# Mutating a nanobody against a BppU N-terminal domain-containing protein

The target is a BppU N-terminal domain-containing protein from a Gammaproteobacteria bacterium.

Target sequence: MASCAEEIHVGDIGTVFRIALTDCDVAVDLTGATTLEIIFLKPDATSVTKTATLFGVATDGVIQYSTIADDLDTAGIWKMQAKITLPTGTWSSDVEKFRVYTNLV

Starting nanobody, numbered sequentially along the chain: QVQLQESGGGLVQAGGSLRLSCAASRSISSFISMNWYRQPPGMQRELVATILSSGRTNYADSVKGRFTISRDRARNTVYLQMNSLKPEDTGVYYCNARLSISLPSGGGEYWGQGTQVTVSS

This is the structural model for those sequences.
């Protein structure tokens, strides 16, 4: 019996990345945020910033991004980090890592 | 690849209490959220309670003040403490978990098989 394929591959479309933002283990209230962004650092050291949307309600402090064509273009270890702008200032999350796998031909 | 196993359901008289458990086969720290749903007889499944990775909780209006969702990271378990139970709370209760990264094929969301809760008057 085959298990489900749960790996991210180059060229995948519709992979959803979600990041919870916390300040001392308390969810950051995103009400009134002017920007919600996820920064992706590729294995080749280039970075791309994507506009994110809320996951759930703003008081939950979670943002997400769903990939489109050409987003996941490089195999290897990627990093991601949320960056938000609130009236009170700009906040960045901790960095998280994930792997993107090559395809056969 | 994640398995969720509910337990703690049963028959209880109105006004009574039950505590449901949901054990995960891997660290619950990898989930953006864990949830309890219920399906009353002949009705659609409905969200009852949520706990986010941040620890923030949310509840359906019908259970606020009576139900409490909590977690034990060391045991990879999420609980639903149900107090002041009513016959309307009768149904199958499902544990649900969502990973922070989900695949387009619907991967990254997992369901338990459910546990029956019956509240008699």
């Amino acid at each position: 019996m085959a298990s489900c394929a749960e790996e991210i591959h180059v060229g995948d479309i519709g992979t959803v990345f979600r990041i919870a933002l916390t300040d001392c283990d308390v969810a950051v209230d995103l009400t009134g945020a002017t920007t919600l962004e996820i920064i992706f650092l590729k294995p080749d050291a280039t970075s791309v910033t994507k506009t994110a949307t809320l996951f759930g309600v703003a008081t939950d402090g979670v943002i997400q991004y769903s990939t489109i064509a050409d987003d996941l273009d490089t195999a290897g270890i990627w990093k991601m980090q949320a960056k938000i702008t609130l009236p009170t200032g700009t906040w960045s999350s901790d960095v998280e890592k994930f792997r993107v796998y090559t395809n056969l031909v | 690849q994640v398995q969720l196993q509910e337990s703690g359901g049963g028959l209880v008289q109105a006004g009574g209490s039950l505590r449901l458990s949901c054990a995960a086969s891997r660290s619950i720290s990898s989930f953006i959220s864990m949830n309890w749903y219920r399906q009353p007889p002949g009705m659609q499944r409905e969200l009852v309670a949520t706990i986010l990775s941040s620890g923030r909780t949310n509840y359906a209006d019908s259970v606020k003040g009576r139900f409490t969702i909590s977690r034990d990271r060391a045991r990879n378990t999420v609980y639903l403490q149900m107090n002041s139970l009513k016959p309307e709370d009768t149904g199958v209760y499902y544990c649900n978990a969502r990973l922070s990264i989900s695949l387009p094929s619907g991967g990254g969301e997992y369901w338990g098989q459910g546990t029956q809760v019956t509240v008699s008057s």

Every structure and binding change described here is a computational prediction, not an experimental observation.

## L52E/L99F

What do a glutamate in CDR2 and a phenylalanine in CDR3 do together? The variant is predicted to bind far more weakly. In the starting design, L52 rests against the target's D60, while L99 only grazes the target's R18. A negative charge beside D60 could be repulsive, but the variant cannot be placed reliably, and the effects of its mutations cannot be separated. The starting design remains the current lead.

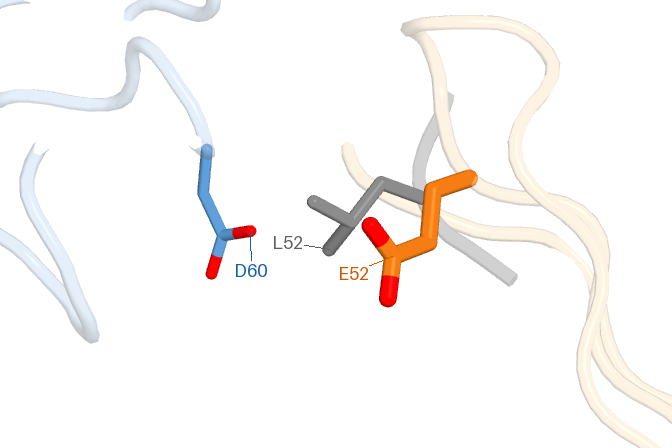
L52E beside the target's D60, with the old side chain in gray, the new one in orange and target residues in blue. Dashes in these pictures mark polar contacts in a single prediction; the text follows the consensus of the predictions, so the two can differ.

## N58F/S102R

How does the nanobody respond when two small polar residues grow larger? The modelled interface deteriorates, leaving no dependable pose. N58 normally hydrogen-bonds to the target's D60, which phenylalanine's ring cannot do. S102 pairs backbones with the target's V16 and hydrogen-bonds to its R18, where another arginine might be repelled. Either mutation could be responsible, and neither is kept.

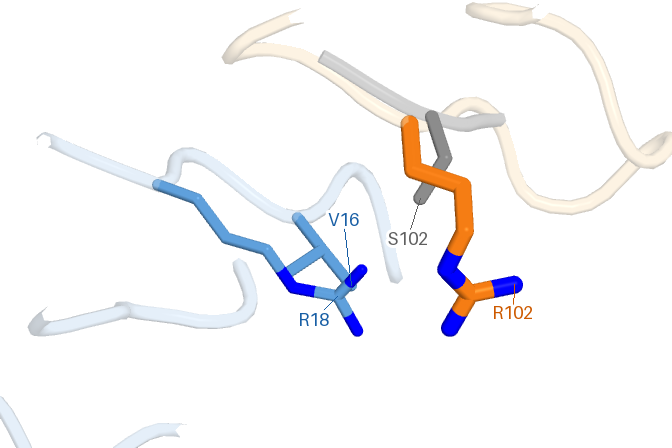
S102R with the target's V16 and R18.

## S100G

What happens when this CDR3 serine loses its side chain? The nanobody is expected to be a weaker binder, and its placement becomes uncertain. S100 forms a backbone-to-backbone hydrogen bond with the target's R18. Glycine retains the necessary atoms, but its flexibility may make that pairing harder to hold. Serine stays.

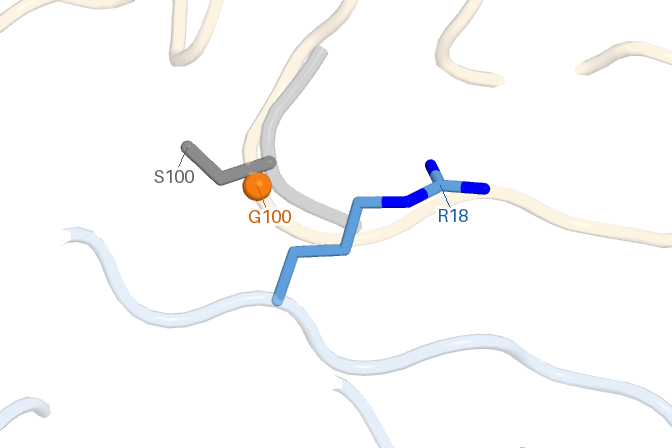
S100G with the target's R18.

## S100W/Y110H

What about tryptophan at the same position, with histidine later in CDR3? This pair is predicted to bind worse and is dropped. The bulky ring could disturb S100's backbone pairing with the target's R18, while the shorter histidine might miss the hydrogen bond Y110 makes to the target's E6. Without a trustworthy pose, both explanations are tentative.

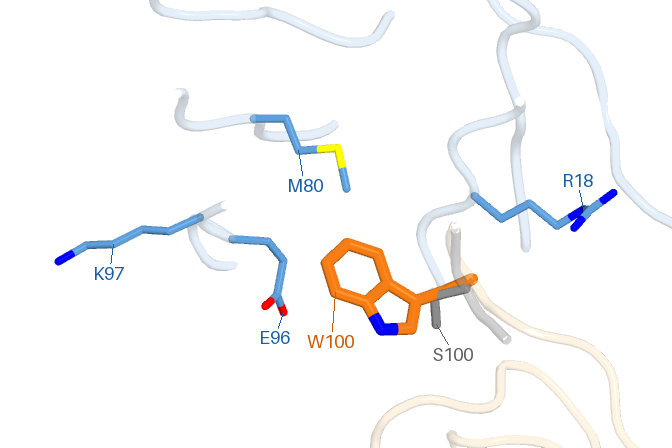
S100W with the target's R18, M80, E96 and K97.

## R98Y/P104L

How do tyrosine and leucine fare in CDR3? Predicted binding is about the same, so the current lead stands. Y98 removes a positive charge near the target's R18 and leans on its F55. L104 only brushes the target's G14 and V16, whereas proline sat against G14.

Elsewhere, the nanobody's R26 gains a salt bridge to E6, I32 reaches F55 and L103 reaches E7. Meanwhile, its S54 leaves A27, and R56 loses a hydrogen bond to T59 and its packing against D60. These gains and losses may cancel.

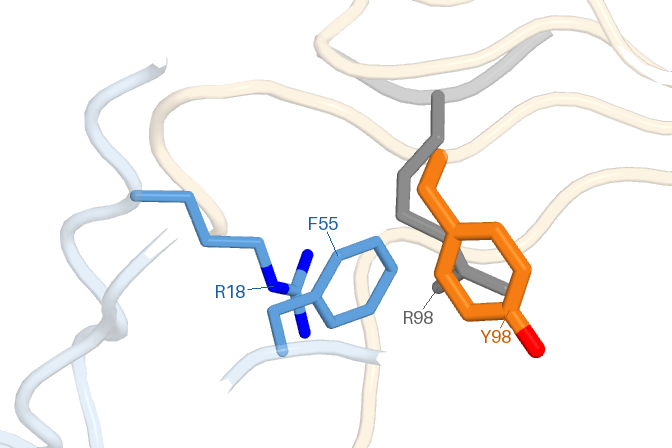
R98Y with the target's R18 and F55.

## I101L

Does it matter where this CDR3 side chain branches? It seems to: leucine is predicted to bind more weakly and is not adopted. I101 nestles among the target's hydrophobic I8, F17, M80 and F98. Leucine is similarly oily but yields no convincing pose, suggesting that this site selects for shape too.

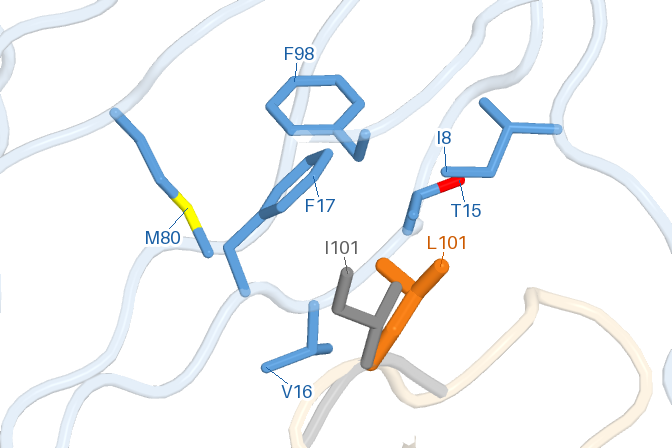
I101L with the target's I8, F17, M80, F98 and nearby residues.

## R98K

What follows from exchanging one positive residue for another in CDR3? The modelled interface is essentially as good as before. Arginine lies near the like-charged R18 of the target, while lysine makes only glancing contact with R18 and F55. Together with the tyrosine variant, this suggests a tolerant position. R98 is retained.

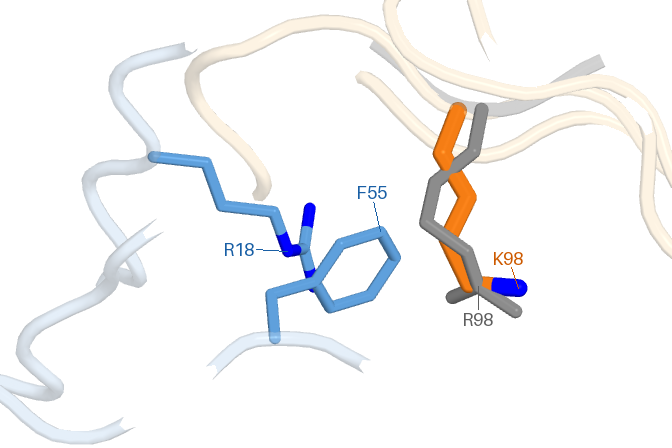
R98K with the target's R18 and F55.

## S100T

What does one extra methyl group do to this serine? The variant is predicted to bind worse, has no well-defined pose and is set aside. Threonine keeps the hydroxyl, but its branch may crowd the backbone pairing with the target's R18. Taken together, the variants here suggest a need for a small, unbranched side chain without glycine's flexibility.

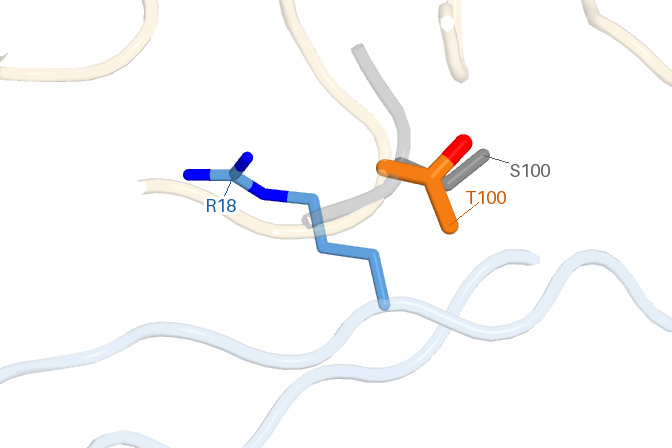
S100T with the target's R18.

## I32L/L103A

How does reshaping a CDR1 residue combine with trimming one in CDR3? The result is expected to be a weaker binder and is not carried forward. I32 lies against the target's R18, A20 and V62, and L103 against its E6. Leucine may fit the first patch poorly, or alanine may cover too little of the second. The uncertain pose cannot distinguish these possibilities.

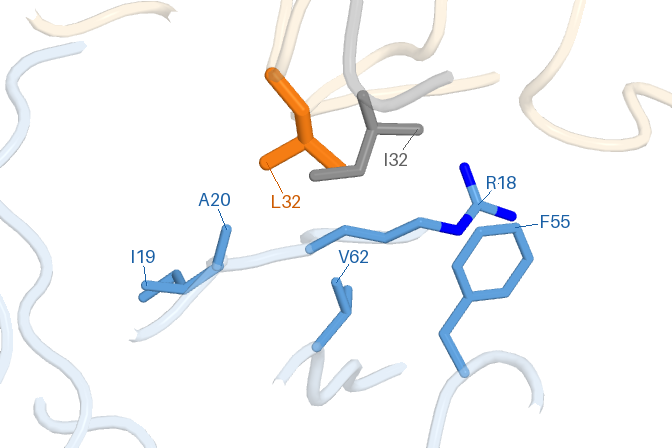
I32L with the target's R18, I19, A20, F55 and V62.

## L52A

What if this CDR2 leucine shrinks to alanine? The modelled interface deteriorates and the nanobody has no settled position. Alanine probably cannot supply leucine's packing against the target's D60. Since no charge is added, side-chain bulk appears to matter here in its own right. Leucine is kept.

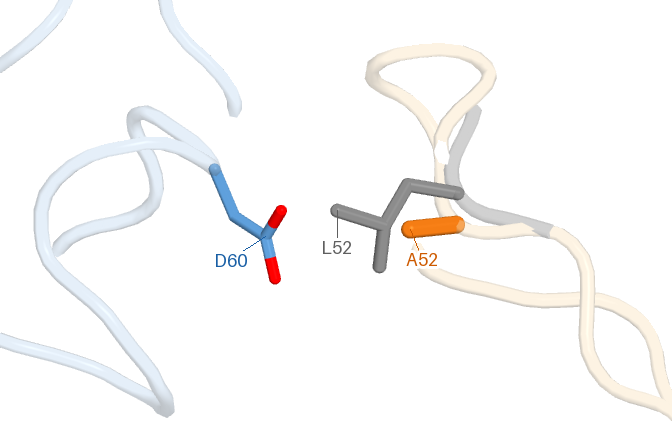
L52A with the target's D60.

## S53D

How does a negative charge at the next CDR2 position fare? It is predicted to bind more weakly, so serine remains. S53 only skims the target's A20, and the variant has no reliable pose, so the contacts explain little. Placing a carboxylate beside a nonpolar residue may be costly.

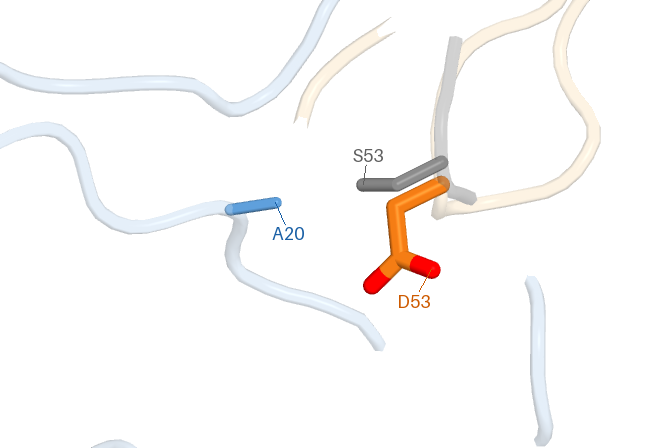
S53D with the target's A20.

## I101F

What does an aromatic ring do in place of this isoleucine? The nanobody is predicted to bind far worse, and the mutation is discarded. No credible pose emerges, but phenylalanine may be too large for the space among the target's I8, F17, M80 and F98. As with leucine, hydrophobicity alone seems insufficient.

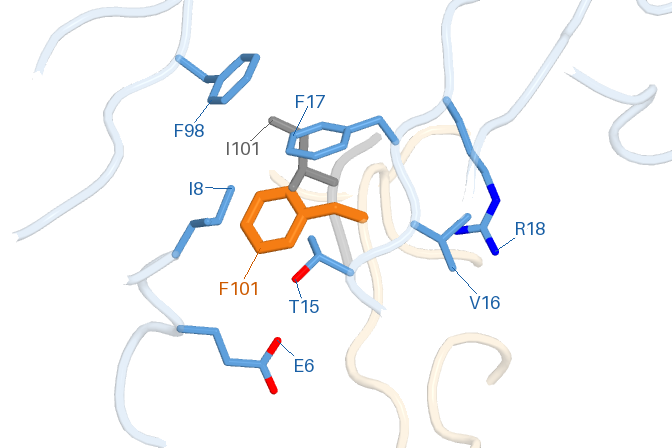
I101F with the target's I8, F17, F98 and surrounding residues.

## S54D

And what of aspartate at position 54 in CDR2? This variant is expected to be a much weaker binder, and the current lead is unchanged. S54 sits against the target's A27, in a region that also contains its acidic D25 and D60. Repulsion is plausible, although the variant's placement is too uncertain to confirm it.

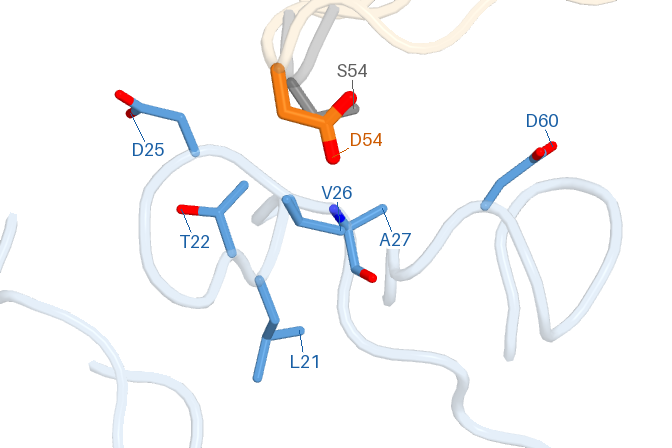
S54D laid onto the earlier design's pose, with the target's D25, A27, D60 and neighbors.

## L103V/S105P

What comes of putting valine and proline into CDR3? The modelled interface improves, and this variant becomes the current lead. V103 touches the target's E6 as leucine did, while neither serine nor proline at 105 makes lasting target contact. Elsewhere, the nanobody's I32 gains contact with F55, and its R56 takes over from S54 against A27. Proline may steady the loop, but neither mutation can be credited separately.

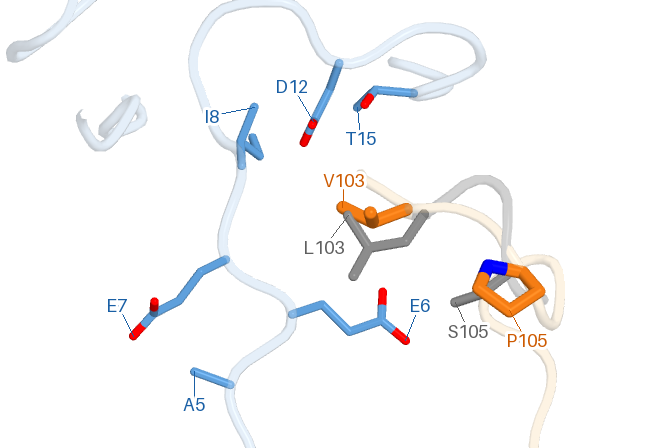
L103V/S105P with the target's E6, I8, T15 and nearby residues.

## L52I

How does leucine's isomer perform at position 52? It is predicted to bind more tightly and joins the current lead. Isoleucine rests against the target's D60 just as leucine did, so no new contact explains the gain. Its branching may offer a closer fit while preserving the bulk that alanine lacked and avoiding glutamate's charge.

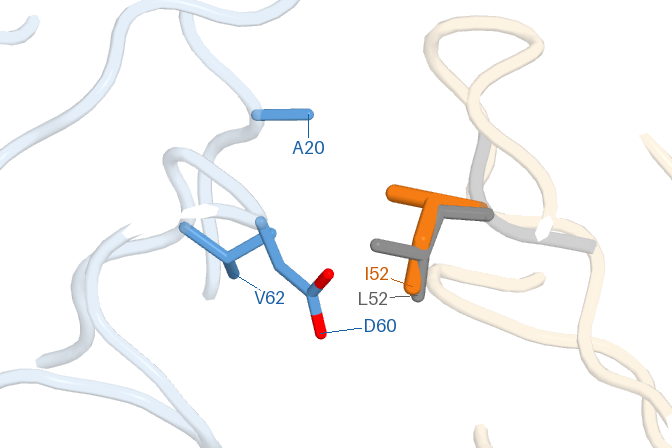
L52I with the target's A20, D60 and V62.

## V103Q

What happens when the new valine gives way to a longer, polar residue? The nanobody is expected to be a stronger binder, and Q103 is carried forward. Valine simply lay against the target's E6. Glutamine contacts E6, I8 and T15, and hydrogen-bonds to D12, T15 and the backbone of E7, while its own backbone bonds to E6. Its reach and its amide, which both donates and accepts hydrogen bonds, probably suit this polar patch.

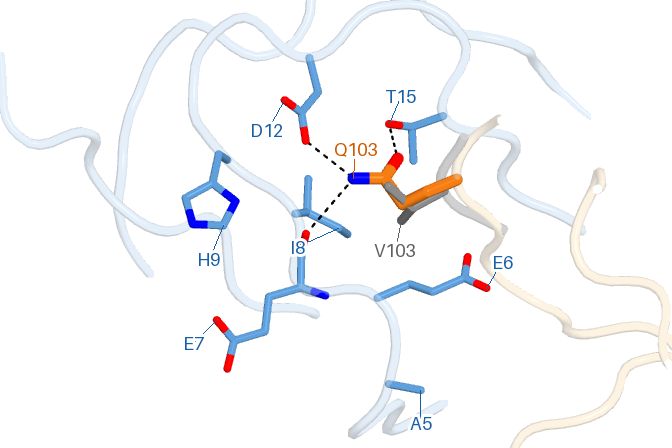
V103Q with the target's E6, E7, I8, D12, T15 and neighbors.

## S53T/Y110R

What do threonine in CDR2 and arginine in CDR3 bring together? The pair is predicted to bind far more weakly and is left out. T53 grazes the target's A20 much as serine did, and R110 replaces tyrosine's hydrogen bond to the target's E6 with a salt bridge. These contacts do not explain the decline, and either mutation may contribute. A new salt bridge does not guarantee better predicted binding.

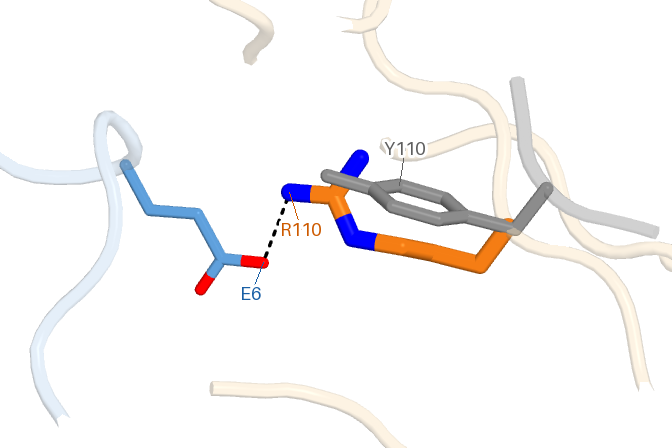
Y110R with the target's E6.

## The final design and what the target favors

The best design overall carries L52I/L103Q/S105P. It is predicted to bind far better than the starting nanobody, with moderate confidence in the modelled interface.

Final sequence: QVQLQESGGGLVQAGGSLRLSCAASRSISSFISMNWYRQPPGMQRELVATIISSGRTNYADSVKGRFTISRDRARNTVYLQMNSLKPEDTGVYYCNARLSISQPPGGGEYWGQGTQVTVSS

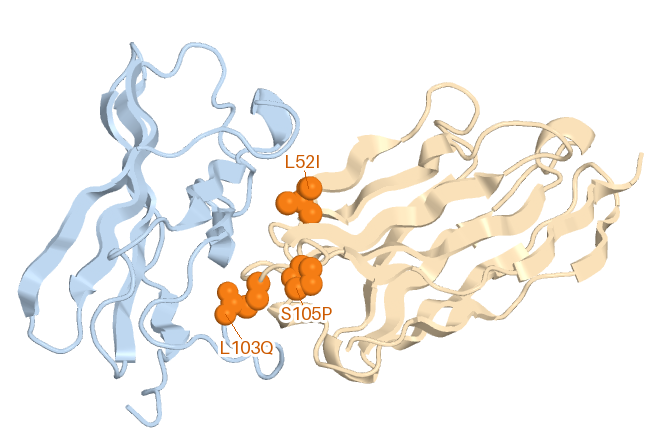
The final complex, with the target pale blue, the nanobody pale orange and side chains that differ from the start as orange spheres.

The predictions favor a CDR3 that pairs with the target's V16 and R18 through the backbones of S102 and S100. Position 100 prefers serine, and position 101 prefers isoleucine for the hydrophobic site formed by the target's I8, F17, M80 and F98. Glutamine at 103 suits the polar groups of the target's E6, E7, D12 and T15. Proline at 105 may help, though it appears only alongside changes at 103. Position 98 seems more forgiving.

In CDR2, the predictions favor isoleucine at 52, with the nanobody's R56 forming a salt bridge and N58 a hydrogen bond to the target's D60. In CDR1, I32 covers the target's R18, A20, F55 and V62, while CDR3's Y110 hydrogen-bonds to E6. None of these supporting residues is mutated alone, so their individual importance is less certain.

The predictions argue against acidic residues at nanobody positions 53 and 54, and probably 52. They also disfavor alanine at 52, glycine or larger side chains at 100, and leucine or phenylalanine at 101.